Target, a phage protein: MAVPDEPPNDPITASLLNAFRNTCRGRRYIAGAAGAFPMRLSAREISDWLEAHPLPLPRRYVDEVMFALDDVALAKDEE

Starting nanobody, numbered sequentially like the target: EVQLLESGGGEVQPGGSLRLSCAASGFTISISLMHWYRQAPGKQREWVSTITGGGSTFYASSVKGRFTISRDNAKNTLYLQMSSLRAEDTAVYYCAKLRVSPSGAYISWYWGQGTLVTVKP

The predicted pose of the binder on its target:
Amino acid sequence: MAVPDEPPNDPITASLLNAFRNTCRGRRYIAGAAGAFPMRLSAREISDWLEAHPLPLPRRYVDEVMFALDDVALAKDEE
Amino acid sequence: EVQLLESGGGEVQPGGSLRLSCAASGFTISISLMHWYRQAPGKQREWVSTITGGGSTFYASSVKGRFTISRDNAKNTLYLQMSSLRAEDTAVYYCAKLRVSPSGAYISWYWGQGTLVTVKP
């Protein structure tokens, strides 16, 4: 079975994944009895990154992709 | 484990249609970020389409209006309906799933083995 090893492009481009990775560095966590639980990213956190690191993409598009990535990051979709 | 198995590829005339399938196991596609990519001979793999857990769909400009991504959550299966096929659509088509960690420190991709679509000249 041949497994391609190249990174993907749009809509999850290197620049959008990098923006997501760096925005996640500021992710807040809530302390609980079983450990820390991640909070979802907010539009404010995305705005803070983009103000310093503008992307040549419409803001609505960036928001949709970033929130979808965040949903996947927190979703526990694997068994 | 996470597995992706594409099928439905074949030979087709220009202007024809094909429907690709990707059977997923080891995870739930209804809450995942699922993608189609393609790779033509001698070229880099390029993005084709994405569907989000919320059902939003995105397409590369080269296929918008001709291809439709969809899924059947009960069958845990992703689809790509291809219409108005052109010679430049000839490629191996791959189903893909992104995995990202909450810290953003780990980003990885799961890929299927691919299914070949050939649009005859």

Every structure and effect on binding described here is computed, not measured.

Q: How does R99S, in the binder's CDR3 loop, compare with the starting design?

A: The calculation disfavors it, so the start remains the baseline. Arg99 only grazes target Glu78, and Ser99 grazes target Val72 instead. Binder Val2 and Phe27 also lose their packing against Glu78, and Thr28 loses its backbone hydrogen bond to target Asp77. The positive charge may help hold this acidic tail in place.

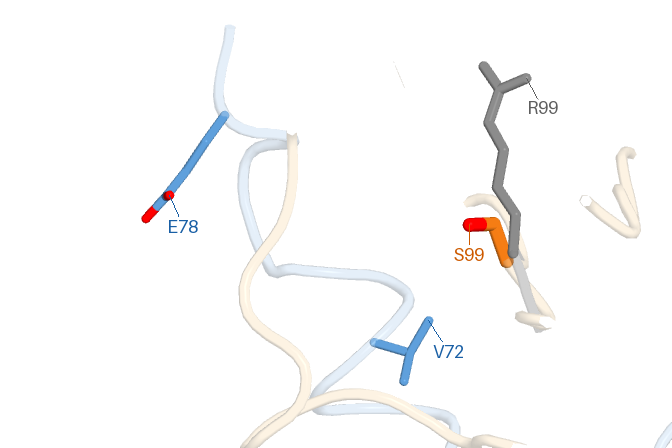
R99S beside target Val72 and Glu78, with the old side chain gray, the new one orange and target residues blue. Each close-up shows one of several predicted models, with close polar atoms joined by dashes; the text counts only contacts that most of the models share.

Q: What does W109Y do in CDR3?

A: It is strongly disfavored. Trp109 rests against target Pro8, whereas the tyrosine variant has no reliable predicted placement. Proline packs well on aromatic rings, and tryptophan's broader face probably serves it better.

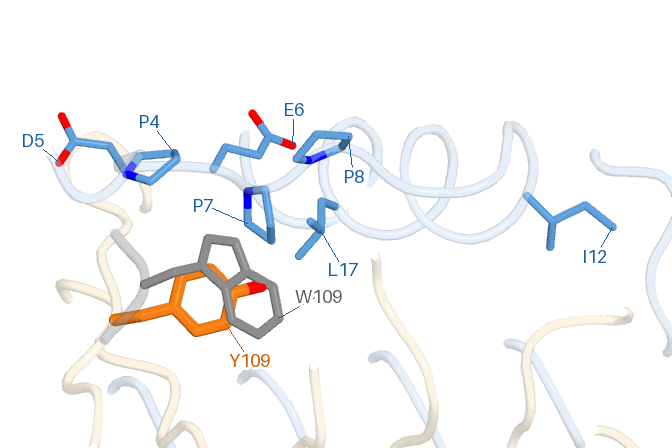
W109Y with target Pro4 through Pro8, Ile12 and Leu17.

Q: How does P102I fare in the same loop?

A: The calculation is essentially indifferent, and the baseline keeps proline. Both residues hydrogen-bond through their backbone to target Arg27 and touch Leu74. Isoleucine trades packing on target Pro38 for packing on Arg27, suggesting that either nonpolar shape can serve.

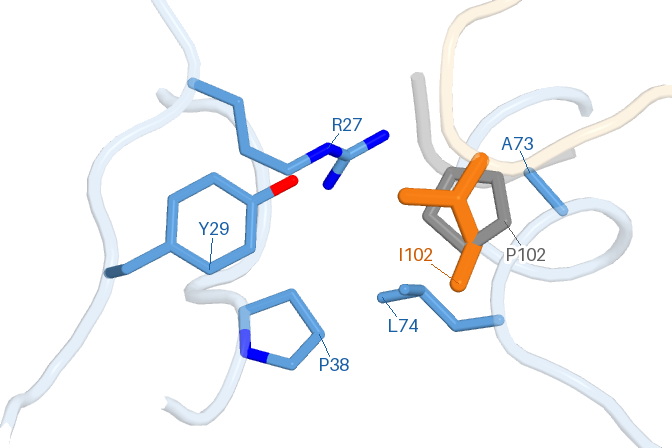
P102I among target Arg27, Tyr29, Pro38, Ala73 and Leu74.

Q: What follows from G54S in CDR2?

A: This edit is favored and joins the baseline. Neither glycine nor serine makes a lasting target contact, although binder Pro102 gains packing against target Arg27. Serine might restrain the loop, but the local contacts do not explain the gain.

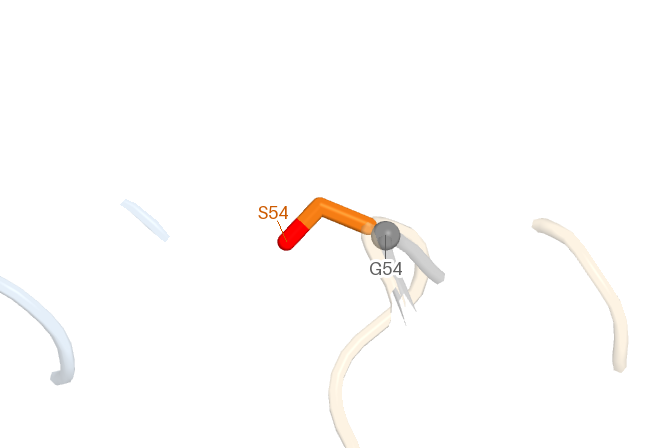
G54S, with no target residue near enough to draw.

Q: How does F27H+K97Y, spanning CDR1 and CDR3, turn out?

A: The pair is disfavored. Phe27 lies against target Glu78, while His27 packs and hydrogen-bonds with target Asp77. Lys97 forms salt bridges to both acids, but Tyr97 only brushes Asp77. The binder shifts, gaining contacts with target Glu64, Ala68 and Val72 while its Val2, Thr28 and Ile31 lose contacts with the tail. The missing charge is a plausible cause, though this round cannot separate the edits.

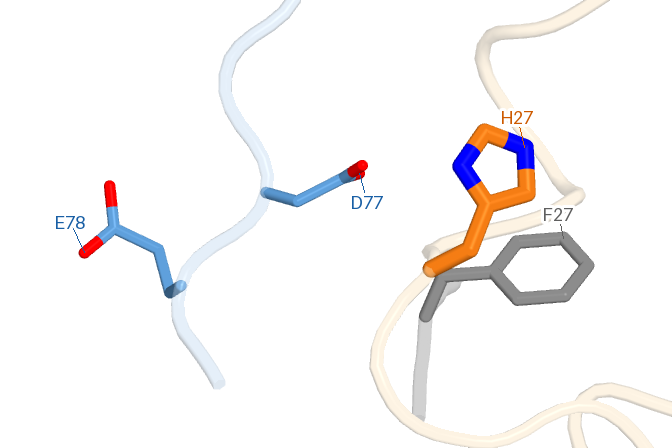
F27H beside target Asp77 and Glu78.

Q: What does R99S do with Ser54 in the baseline?

A: Again the calculation disfavors it. Here Arg99 makes a salt bridge to target Glu78, which serine exchanges for a faint touch on Val72. Binder Val2, Phe27 and Thr28 lose the same contacts as before, supporting the idea that arginine steadies the tail.

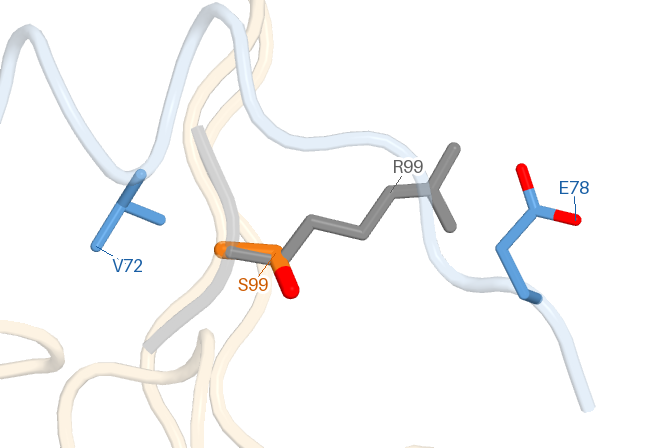
R99S with target Val72 and Glu78.

Q: What is the effect of L33K in CDR1?

A: It is heavily disfavored. Leu33 sits against Leu69 and Val72 on a target helix, and with lysine the complex cannot be modelled confidently. Burying a charge against that hydrophobic surface is probably costly.

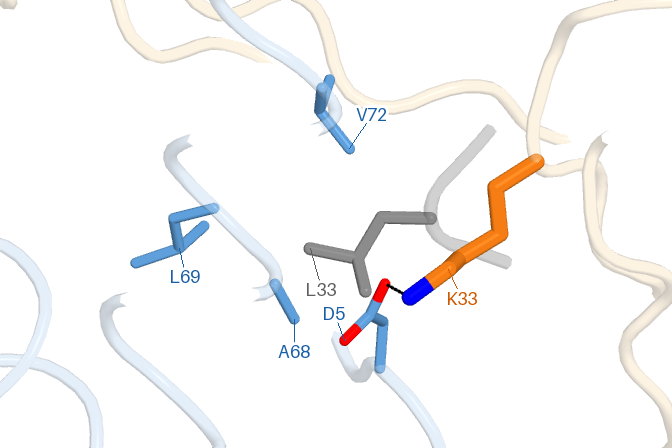
L33K near target Asp5, Ala68, Leu69 and Val72.

Q: How is T52I received in CDR2?

A: The calculation disfavors it by a wide margin. Thr52 contacts target Ala68, and isoleucine reaches Glu64 as well, while binder Leu33 picks up Ala68. At the target's tail, however, Glu78 loses binder Phe27, and Asp77 loses its bonds to Thr28 and Lys97. The added bulk may improve local packing at the expense of the distant grip.

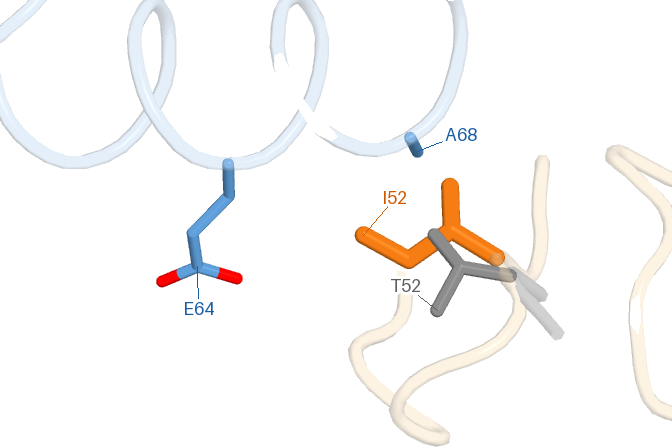
T52I beside target Glu64 and Ala68.

Q: What happens with V100M in CDR3?

A: It is strongly disfavored. Val100 nestles against target Phe20 and Ala73, and the methionine variant yields no dependable arrangement. Both side chains are hydrophobic, so the likely issue is shape: this spot seems to suit a short, branched residue.

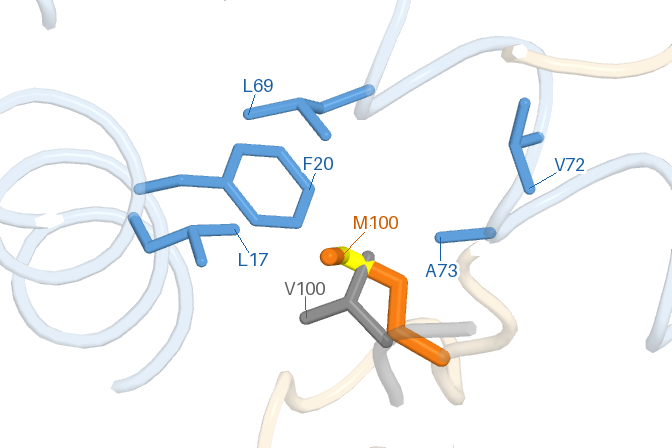
V100M among target Leu17, Phe20, Leu69, Val72 and Ala73.

Q: Where does S101D+I107V, both in CDR3, leave the design?

A: The calculation favors the pair, and both edits are carried forward. Asp101, like serine, only skims target Phe20 and Ala73, and Val107 touches target Leu17 more lightly than isoleucine does. Elsewhere, binder Phe27 gains packing on target Asp77, and binder Pro102 on Ala73. The loop may settle better, but neither edit can be credited alone.

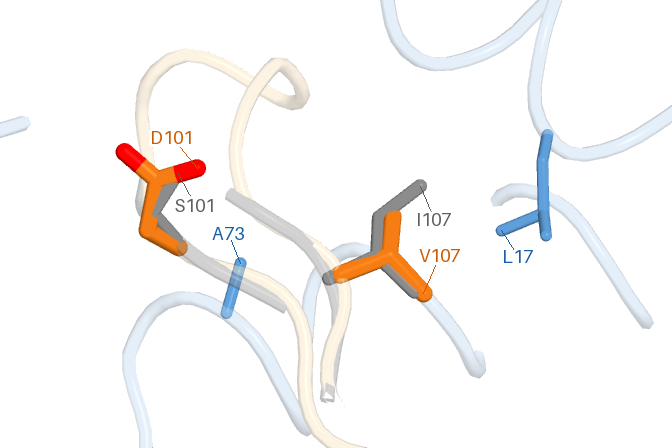
S101D+I107V with target Leu17 and Ala73.

Q: What comes of L33F+S103M, in CDR1 and CDR3?

A: This combination is sharply disfavored. In the baseline, Leu33 packs against target Leu69, and Ser103 lightly meets target Arg21 and Cys24. With both enlarged, the binder's placement becomes uncertain. Either side chain could be crowding the target's helices.

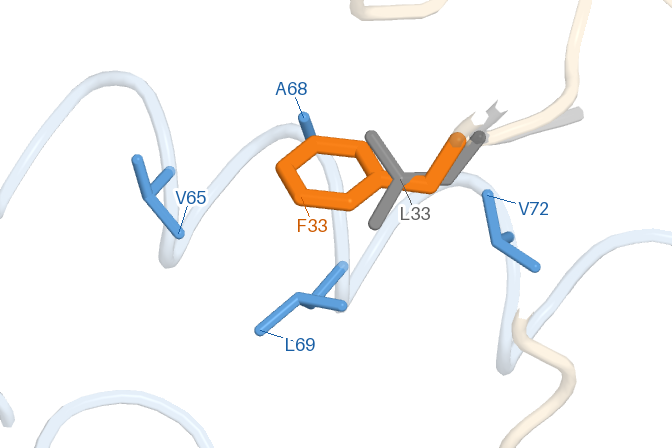
L33F near target Val65, Ala68, Leu69 and Val72.

Q: How does D101P fare in CDR3?

A: It is strongly disfavored. Asp101 has only marginal contact with target Phe20 and Ala73, yet proline leaves no trustworthy model of the complex. Proline restricts the backbone and removes its amide hydrogen, which may distort the loop between binder Val100 and Pro102.

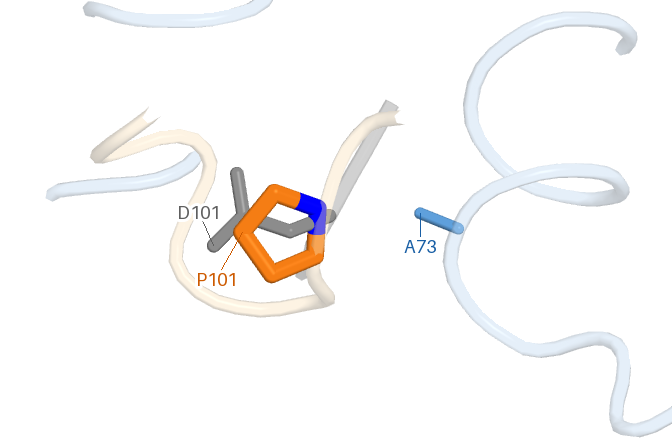
D101P beside target Ala73.

Q: What does S108T do further along CDR3?

A: The calculation favors it, and it enters the baseline. Neither serine nor threonine contacts the target consistently. Binder Tyr110 gains a hydrogen bond to target Glu78, while binder Phe27 gives up its packing on Asp77. The benefit looks indirect, perhaps because branched threonine steadies an extended backbone.

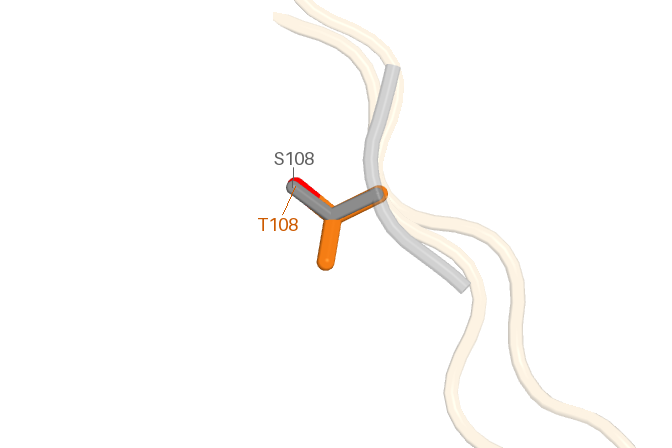
S108T, with no target residue close enough to show.

Q: What is the result of L98I+G104I, both in CDR3?

A: Together they are heavily disfavored. Leu98 grazes target Leu17, Leu69 and Val72, and Gly104 grazes target Phe20, Arg21 and Cys24. The variant cannot be placed with confidence. Altered branching at 98 or new bulk at 104 could be responsible.

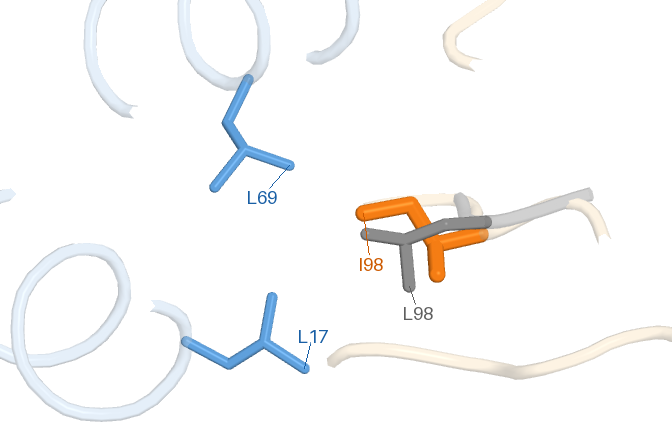
L98I with target Leu17 and Leu69.

Q: How does W109Y compare with the present baseline?

A: It is disfavored, though less severely than before. Trp109 now packs against target Pro7, Pro8 and Thr13, whereas tyrosine keeps only a slight touch on Thr13. Binder Val100 gains target Val72, but binder Val2, Phe27 and Thr28 lose their tail contacts. Both rounds suggest that the larger ring covers this patch better.

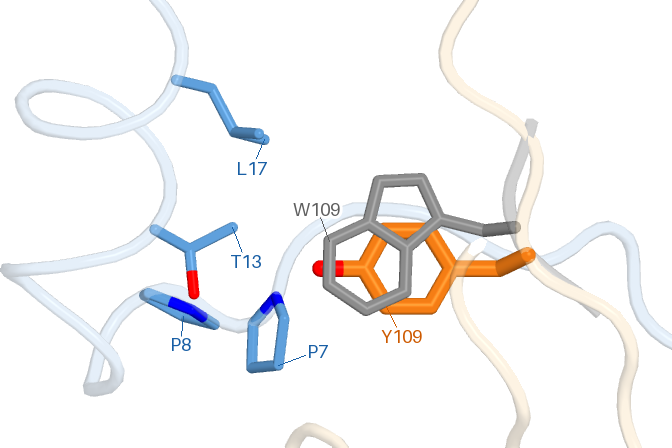
W109Y among target Pro7, Pro8, Thr13 and Leu17.

Q: What does G104V do in CDR3?

A: The calculation strongly disfavors it. Gly104 just reaches target Phe20, Arg21 and Cys24, and the valine variant has no reliable docking position. There may be no room for a side chain, or the loop may need glycine's backbone freedom. Either reading also fits the round containing G104I.

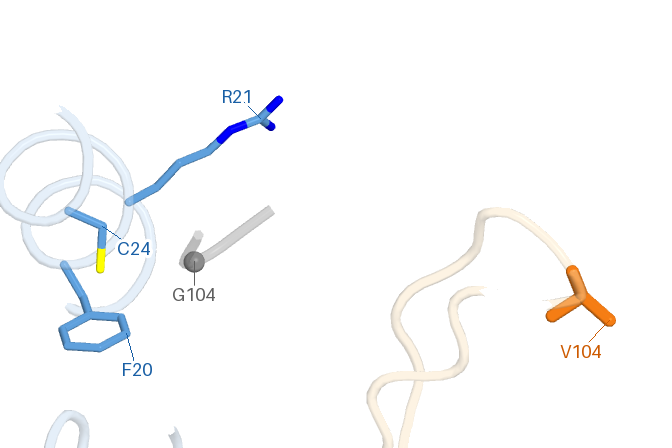
G104V laid onto the baseline's pose, beside target Phe20, Arg21 and Cys24.

The best design carries G54S+S101D+I107V+S108T. The calculation strongly favors it over the start, and its predicted interface is moderately confident.

Final sequence: EVQLLESGGGEVQPGGSLRLSCAASGFTISISLMHWYRQAPGKQREWVSTITGSGSTFYASSVKGRFTISRDNAKNTLYLQMSSLRAEDTAVYYCAKLRVDPSGAYVTWYWGQGTLVTVKP

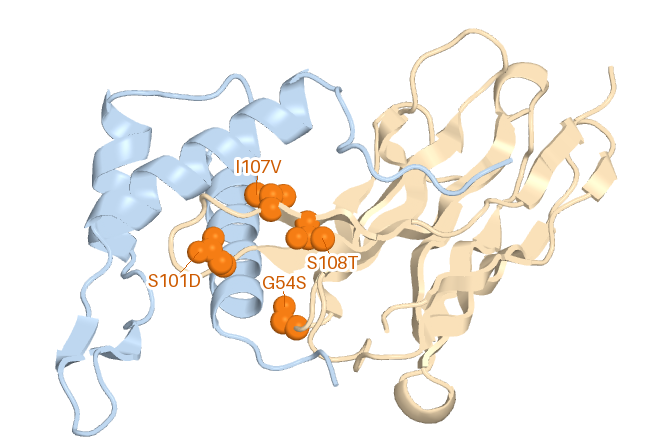
The whole final complex, with the target pale blue, the binder pale orange and side chains that differ from the start as orange spheres.

The predictions favor a binder that meets the target's acidic tail with positive charge and hydrogen bonds. Binder Lys97 and Arg99 pair with target Asp77 and Glu78, while Ser32, Tyr110 and the backbones of Gly26 and Thr28 bond to the tail. Near the target's proline-rich N-terminus, broad aromatic rings appear to suit, especially binder Trp109, supported by Tyr37 and Trp111.

Against the target's helices, the predictions favor a close fit from binder Leu33, Thr52, Val100 and Gly104, with proline or isoleucine tolerated at 102. They argue against charge at 33, extra bulk at 52, 100 or 104, proline at 101, a smaller ring at 109 and loss of the positive charges facing the tail. The favored edits are all modest changes, mostly at positions with little direct contact, that leave these anchors in place.